# Design review: a nanobody against a Streptomyces PASTA domain-containing protein

The target was a PASTA domain-containing protein from an unclassified Streptomyces, possibly a single domain of it.

Target sequence: MSWLGPSTADEVTVPDVVGLIVTEARKVAWEAGVVIAASDPDGPPVGALTWPGVWVVTAQSPAPGSRMRRLGSLVIEFREVQVPDGTPPAP

Starting nanobody (VHH, 114 residues): QVQLVESGGGLVQAEGSLRLSCLVSGDIFPYGLMGWYRQAPGKQREFVARIDFDGDTLYADSVRGRFTISKDNSKKTLYLQMGSLQPEDTAVYYCRLNLYYSYWGQGTQVTVSS

Predicted complex (target, then binder):
């Protein structure tokens, strides 16, 4: 296999995505070499479960700072947050 | 607008210590999850430590027992006390705040000579 994602290491350090909106969490996870996933592997993907609306990551597994396989699944829990016009808060 | 400014980096011998500081400007301190990341040459940026608004801490396996994260809300400052430093700790260290989005500092260089 000649290319496996943005990281080429066999293992990566799990990022901390708790507190981020899910769209941001997915970017952070990808940059660290892992893929955000929902808990049910046979269910809808995270993108489908967290649309429409604004969703915030409330928990993750494995914990930040642990080691995991590159391109492995970082499983998150999330909840919808209420925003005035359905737009995420500005950074 | 949120700005995070790190300081306290430098050159240190193996087994030495440093304390990093991160000053947060803006009104969102201490409402987010705050932490430290690091990036060594040729590697992806990686998680080091987090402290939440309740003061609960979490550390990467590679630094647990050697590094201590803390904050001083009155000074709007996040700290990382780094002890027992090894050459593999050499990196640019970044302050980070998670509050819906990631907010990053500019980084401070830590170099550990053997």
């Amino acid at each position: 296999m000649s290319w496996l994602g943005p990281s080429t290491a066999d293992e990566v350090t799990v990022p901390d995505v708790v507190g981020l909106i899910v769209t941001e969490a997915r970017k952070v996870a990808w940059e660290a070499g892992v893929v955000i996933a929902a808990s049910d592997p046979d269910g809808p993907p995270v993108g489908a479960l967290t649309w429409p609306g604004v969703w915030v990551v409330t928990a993750q597994s494995p914990a930040p700072g642990s080691r995991m396989r590159r391109l492995g699944s970082l499983v998150i829990e999330f909840r919808e947050v209420q925003v005035p016009d359905g737009t995420p808060p500005a950074p | 607008q949120v700005q995070l400014v790190e300081s306290g980096g430098g050159l240190v011998q193996a087994e030495g210590s440093l304390r990093l500081s991160c000053l947060v400007s803006g009104d969102i301190f201490p409402y987010g999850l705050m932490g430290w990341y690091r990036q060594a040459p040729g590697k992806q940026r990686e998680f080091v430590a987090r402290i939440d608004f309740d003061g609960d801490t979490l550390y990467a396996d590679s630094v647990r027992g050697r590094f201590t994260i803390s904050k001083d809300n009155s000074k709007k400052t996040l700290y990382l006390q780094m002890g027992s430093l090894q050459p593999e700790d050499t990196a640019v260290y970044y302050c980070r705040l998670n509050l819906y989005y990631s907010y990053w500092g500019q980084g401070t260089q830590v170099t550990v000579s053997s």

The site consisted mostly of target loops: the stretch from Asp16 to Ile21, a patch around Pro64 and the proline-rich C-terminal tail. Numbering is sequential along each chain and follows no antibody scheme. All structures and effects on binding were computed rather than measured.

## The CDRs around target Val18

The first candidate carried N98F in CDR3, where Asn98 hydrogen-bonded to the backbone of target Asp16 and Val18 and lay against Leu20. Relative to the starting design, the mutation seemed in the model to disfavor complex formation, and it was dropped. No reliable pose emerged, but a phenyl ring cannot make the amide's hydrogen bonds, which probably mattered.

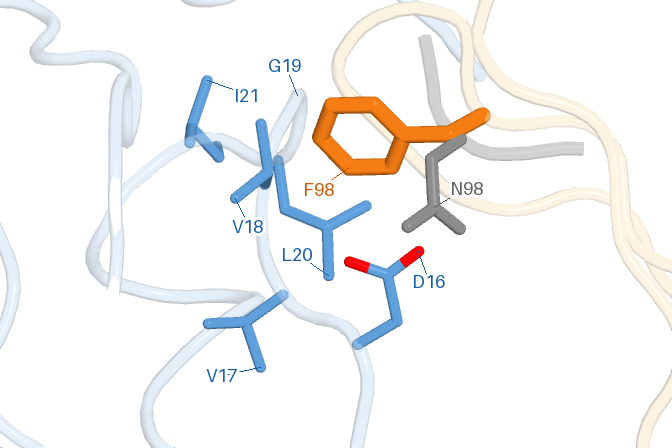
N98F laid onto the earlier pose beside target Asp16 to Ile21, with the old side chain gray, the new one orange and target residues blue. The close-ups each come from a single predicted structure, whose polar contacts are dashed; only those that persist from model to model count as bonds in the text.

L33S shortened a CDR1 leucine that rested on target Val18. For predicted binding, the mutation was highly beneficial, and this candidate became the working design. Ser33 still touched Val18, and binder Leu58 gained target Ala63. Binder Tyr37 and Tyr101 lost their hydrogen bonds to the backbone of target Asp16 and Pro89, respectively, and binder Phe47 came off Asp16. These contacts alone did not explain the gain, though a smaller side chain may have let the surfaces settle together more comfortably.

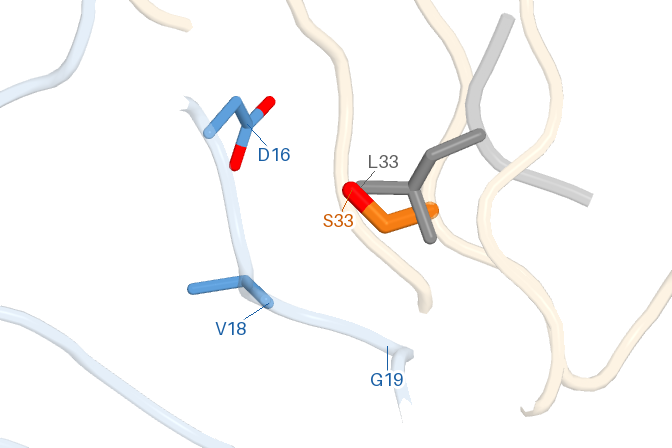
L33S beside target Asp16, Val18 and Gly19.

P30S and Y31D replaced CDR1 residues that had no steady contact with the target. The pair gave a better predicted binder and joined L33S in the working design. Neither new residue made a lasting contact either. Altered loop flexibility or charge might have been responsible, and neither mutation could be credited alone.

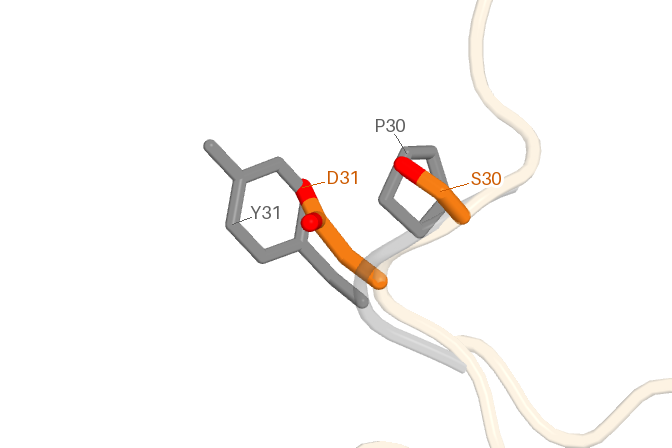
P30S and Y31D, with no target residue close enough to draw.

## CDR3 position 99 and the target's tail

S33A and L99F changed the serine on target Val18 and a leucine that grazed target Gly19. This candidate was a weaker predicted hit than the working design. Ala33 stayed on Val18, while binder Phe99, Tyr100 and Tyr101 picked up target Pro88, Thr87 and Pro89, respectively. More contact with the tail apparently did not make a better interface.

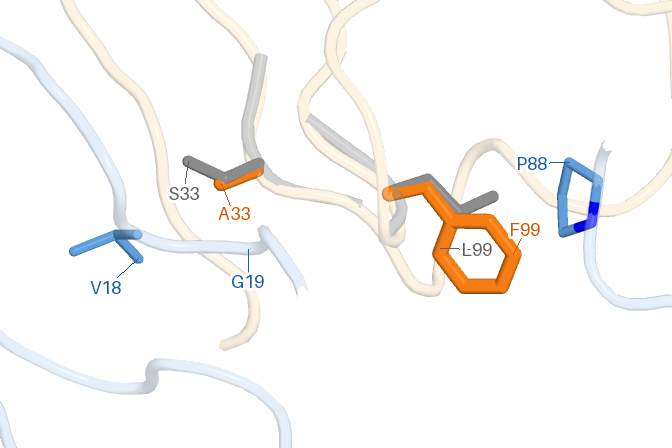
S33A and L99F with target Val18, Gly19 and Pro88.

The next candidate paired L99F with D54N, at a CDR2 aspartate lacking any stable target contact. Predicted affinity after these mutations was reduced. Asn54 remained unengaged, Phe99 and binder Ile28 met target Pro88, and binder Tyr100 reached Thr87. Suspicion fell on L99F, which this candidate shared with the previous one.

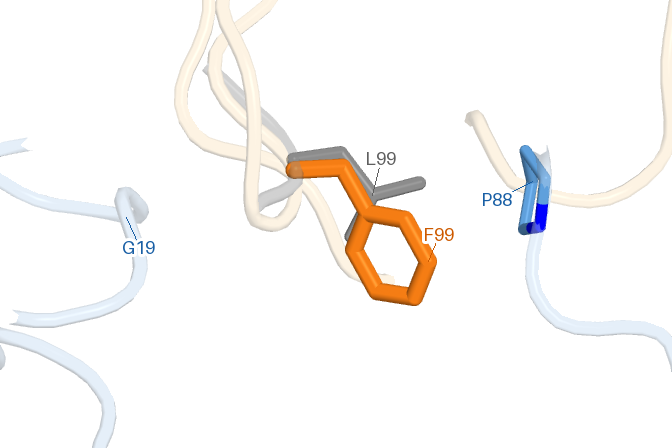
L99F near target Gly19 and Pro88.

F53V and L99Y replaced a CDR2 ring lying on target Thr58 and the leucine beside target Gly19. Computationally, this candidate bound very unfavorably compared with the working design. Val53 lost Thr58, binder Ser33 lost Val18, and Tyr99 only skimmed Gly19, although binder Tyr100 gained Thr87. Valine may have been too short to replace the ring, but its effect could not be separated from the tyrosine's.

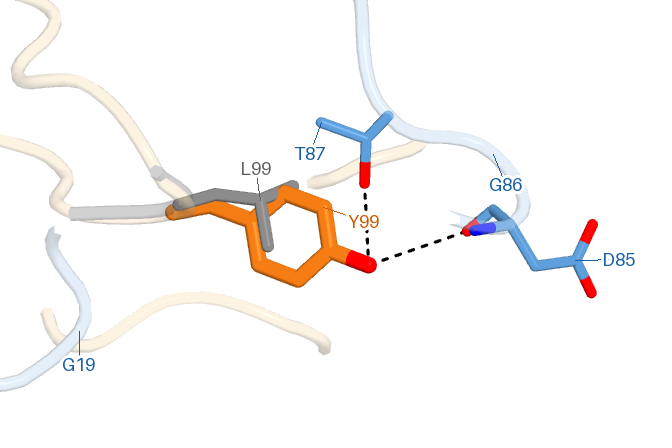
L99Y with target Gly19, Asp85, Gly86 and Thr87.

## CDR2 against target Asp16, Thr58 and Pro64

R50N replaced an arginine that formed a salt bridge with target Asp16 and touched Val18, while S102I replaced a serine that brushed target Leu20. Relative to the working design, the pair was predicted to strongly disfavor complex formation. Asn50 hardly reached Asp16. Ile102 settled against target Leu20 and Val28, and binder Tyr101 gained Pro88, but this nonpolar contact probably could not make up for the lost charge pair.

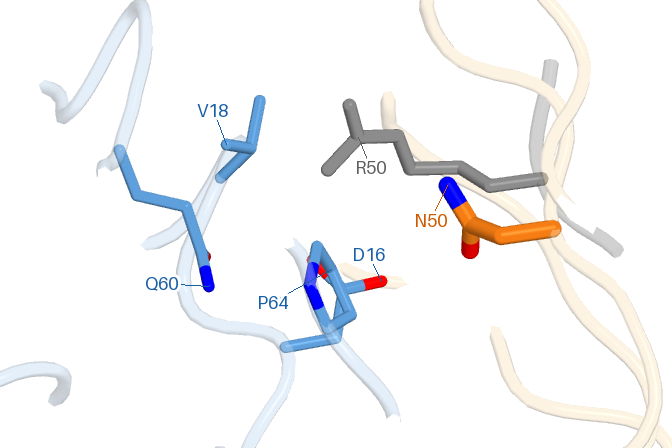
R50N with target Asp16, Val18, Gln60 and Pro64.

R50L changed the same arginine, alongside Y103I at a tyrosine in marginal contact with target Ala90 and Pro91. For modelled binding, the combination was very harmful. The binder could not be placed with confidence. Leucine cannot pair with a carboxylate, so the result again suggested a need for Arg50, though Y103I may have contributed.

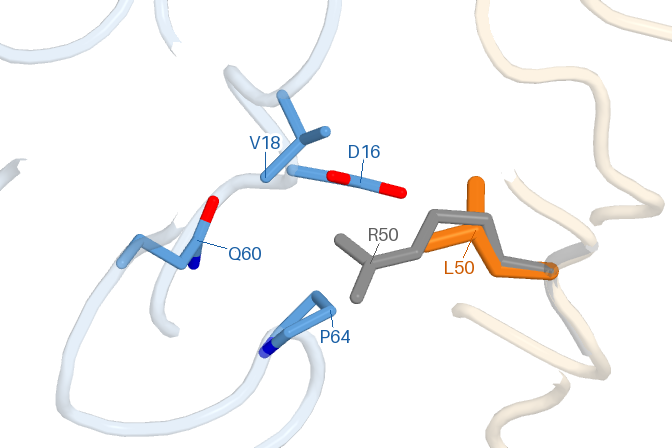
R50L laid onto the earlier pose near target Asp16, Val18, Gln60 and Pro64.

F53S and L99Y revisited the ring on target Thr58 and the leucine near target Gly19. The prediction was a much worse binder. Ser53 held no steady contact, Tyr99 scarcely met Gly19, and binder Tyr101 gained target Pro89. Lost packing on Thr58 was again plausible, but both replacements of Phe53 came with L99Y, leaving the cause open.

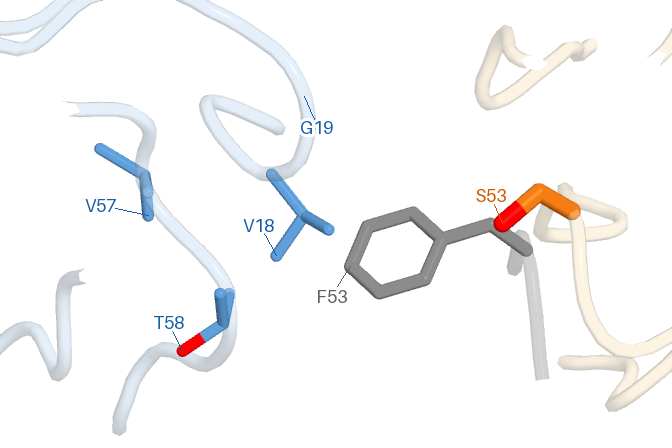
F53S with target Val18, Gly19, Val57 and Thr58.

L58D put a charge where leucine covered target Ala63 and Pro64, and Y101F removed the hydroxyl from a tyrosine against target Ile21, Glu24 and Pro91. This candidate was a far weaker computed hit than the working design. The pose shifted, leaving Asp58 without a stable partner, Phe101 on target Pro84 and binder Arg50 off Val18. A carboxylate probably suited the nonpolar patch poorly, and the missing hydroxyl may also have mattered.

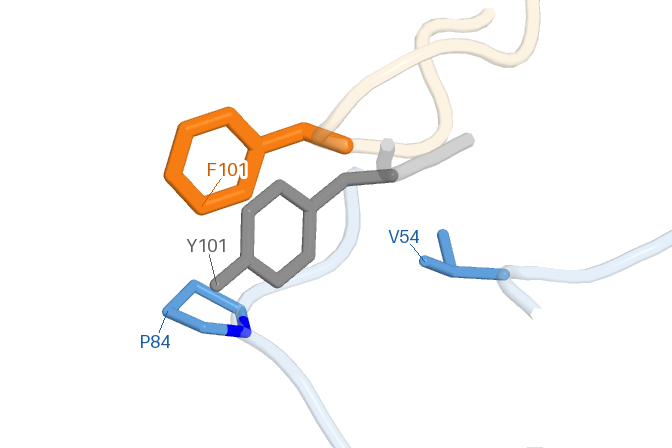
Y101F near target Val54 and Pro84, with the old binder laid onto the new pose.

## The centre of the interface and its margins

R96H replaced another arginine salt-bridged to target Asp16. It came with N98Y, at the asparagine that bonded to the backbone of target Asp16 and Val18 and touched Gly19 and Leu20. Expected affinity was sharply reduced, and no dependable pose was found. Histidine is shorter than arginine and mostly neutral, while tyrosine is much bulkier than asparagine, so either could have disrupted the polar contacts around Asp16.

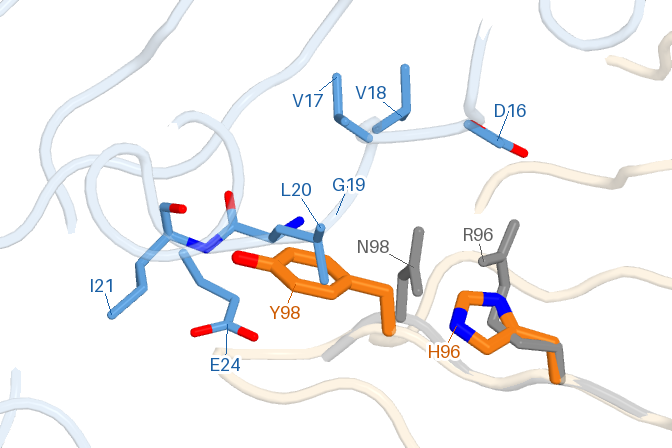
N98Y and R96H laid onto the earlier pose beside target Asp16 to Ile21 and Glu24.

L99F was then made alone, at the leucine that lightly touched target Gly19. Computationally, this candidate bound unfavorably compared with the working design. Phe99 again met target Pro88, and binder Tyr100 met Thr87. The mutation could therefore account for both earlier setbacks that included it. The contacts showed no obvious defect, but an aromatic ring here may have fitted poorly beside the tail, consistent with the Tyr99 candidates.

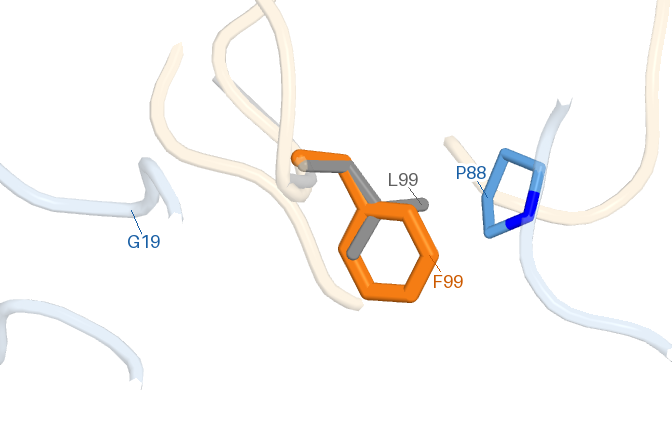
L99F with target Gly19 and Pro88.

D56N and T57I altered CDR2 residues with no persistent target contact. Relative to the working design, they seemed to leave modelled complex formation about the same and were not kept. Neither new side chain engaged the target, which probably explained the tolerance. Binder Ile28 and Tyr100 gained target Pro88 and Thr87, respectively, without evident benefit.

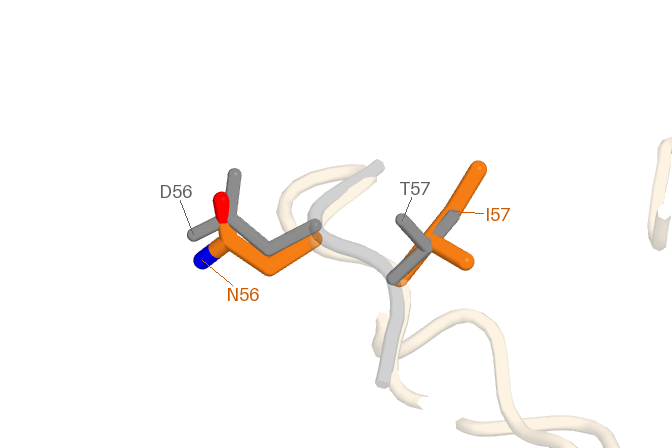
D56N and T57I, with no target residue near enough to be shown.

S33A alone removed the hydroxyl from the serine on target Val18. For predicted binding, it was essentially inconsequential, and serine was retained. Ala33 kept Val18, while binder Val2, Phe53 and Tyr100 gained target Pro88, Arg79 and Thr87, respectively. The advantage of serine over leucine therefore seemed to come from small size rather than hydrogen bonding.

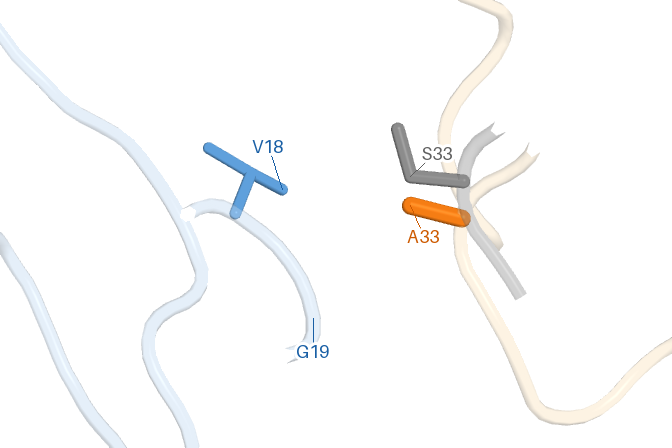
S33A beside target Val18 and Gly19.

## CDR3 along target Asp16 to Glu24

S33T enlarged the serine on target Val18, and Y101F changed the tyrosine against target Ile21, Glu24 and Pro91. Together they gave a much worse predicted binder. Yet Thr33 added a hydrogen bond to the Val18 backbone, and Phe101 kept the tyrosine's partners and added Pro89, so the contacts did not explain the loss. Crowding by threonine's methyl group or a less polar ring beside Glu24 were both possible.

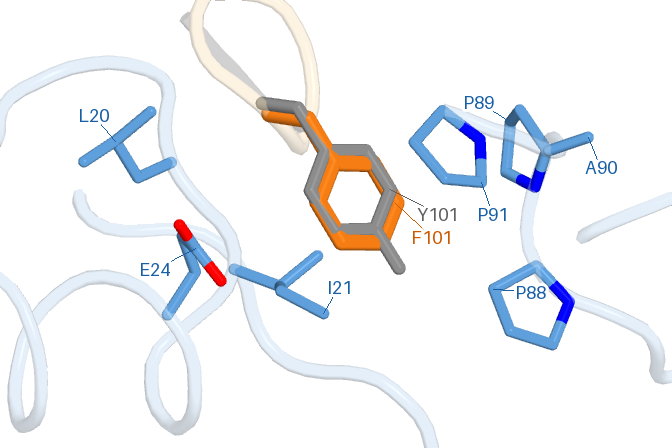
Y101F among target Leu20, Ile21, Glu24 and Pro88 to Pro91.

N98Q lengthened the amide bonded to the backbone of target Asp16 and Val18, and S102Y enlarged the serine at the edge of target Leu20. This candidate was predicted to be a far weaker hit than the working design. Gln98 kept the backbone bonds and added a bond to Asp16, while Tyr102 bonded to the Asp16 backbone and covered Leu20 and Val28. Binder Ile28 and Tyr103 gained target Pro88. However, binder Ser33 and Arg50 lost Val18, and Phe47 lost Pro64, suggesting that the extra bulk levered the neighboring surface away.

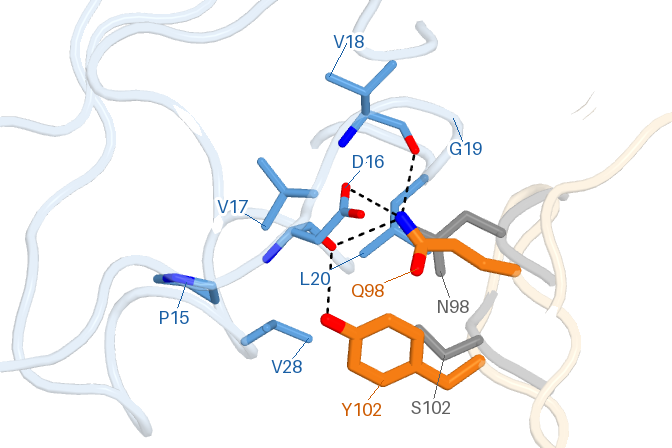
N98Q and S102Y with target Pro15 to Leu20 and Val28.

S33A, at the Val18 contact, was next combined with Y100I. Binder Tyr100 made backbone-to-backbone hydrogen bonds with target Gly19 and Ile21 and nestled among Ile21, Val56, Val83 and Pro89. Computed affinity was greatly reduced. Ala33 stayed on Val18, and Ile100 preserved the backbone bonds but packed only against Ile21. Binder Tyr101 lost Ile21, while Val2 gained Pro88. Since S33A alone had been neutral, the likely cause was removal of the ring from its hydrophobic surroundings.

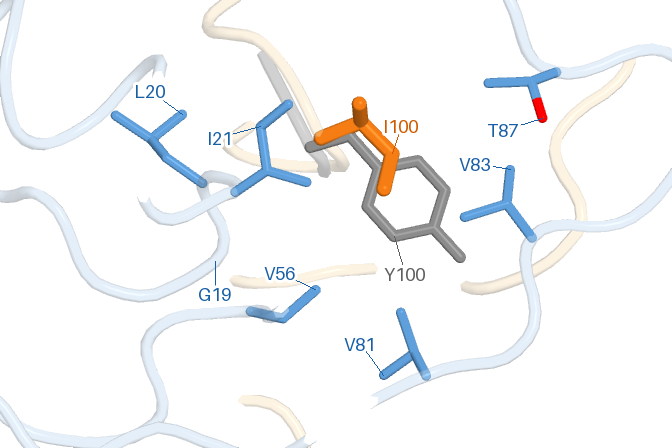
Y100I with target Gly19 to Ile21, Val56, Val81, Val83 and Thr87.

L99T and Y101M replaced the leucine bordering target Gly19 and the tyrosine on target Ile21, Glu24 and Pro91. Computationally, this candidate bound far less favorably than the working design. Its pose was too uncertain to interpret. A branched threonine may have distorted CDR3, or a flexible methionine may have been a poor substitute for the flat ring.

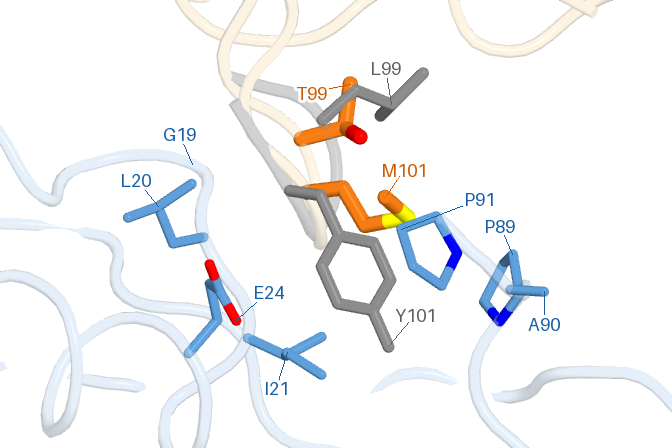
Y101M and L99T laid onto the earlier pose near target Gly19 to Ile21, Glu24 and Pro89 to Pro91.

## The whole interface

The best design carried P30S, Y31D and L33S. It was predicted to bind far better than the starting nanobody, with a confidently modelled interface.

Final sequence: QVQLVESGGGLVQAEGSLRLSCLVSGDIFSDGSMGWYRQAPGKQREFVARIDFDGDTLYADSVRGRFTISKDNSKKTLYLQMGSLQPEDTAVYYCRLNLYYSYWGQGTQVTVSS

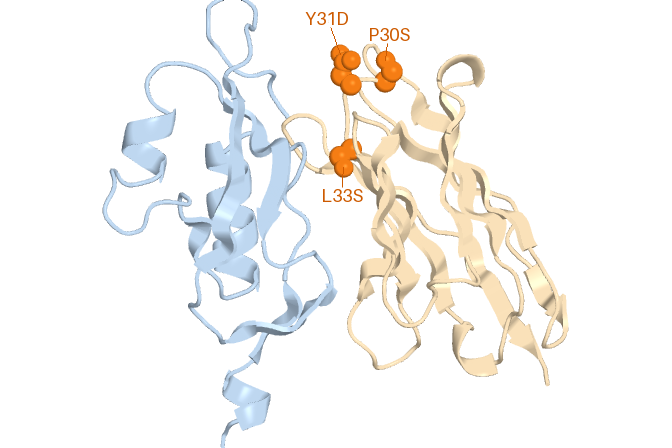
The final complex, with the target pale blue, the binder pale orange and the P30S, Y31D and L33S side chains as orange spheres.

The predictions favored a binder fitted closely to the target's Asp16 to Ile21 loop. Binder Arg50 and Arg96 supplied long, positive side chains for Asp16, and Asn98 offered a compact amide to the loop backbone. Position 33 did best with a small residue, serine or alanine, against Val18. Ser30 and Asp31 helped as a pair without steady target contact.

Around that centre, the predictions favored tyrosine at binder position 100 for the hydrophobic patch at target Ile21 and Val56. They also supported keeping Tyr101 beside target Glu24, Phe53 on Thr58 and a nonpolar Leu58 on Ala63 and Pro64, although these residues, like the arginines, were changed only in combination.

The changes to avoid were aromatic residues at binder positions 98 and 99, bulk at 33, and loss of the arginines or interface tyrosines. Extra hydrogen bonds or contacts with the target's tail were not, in themselves, a sign of better predicted binding.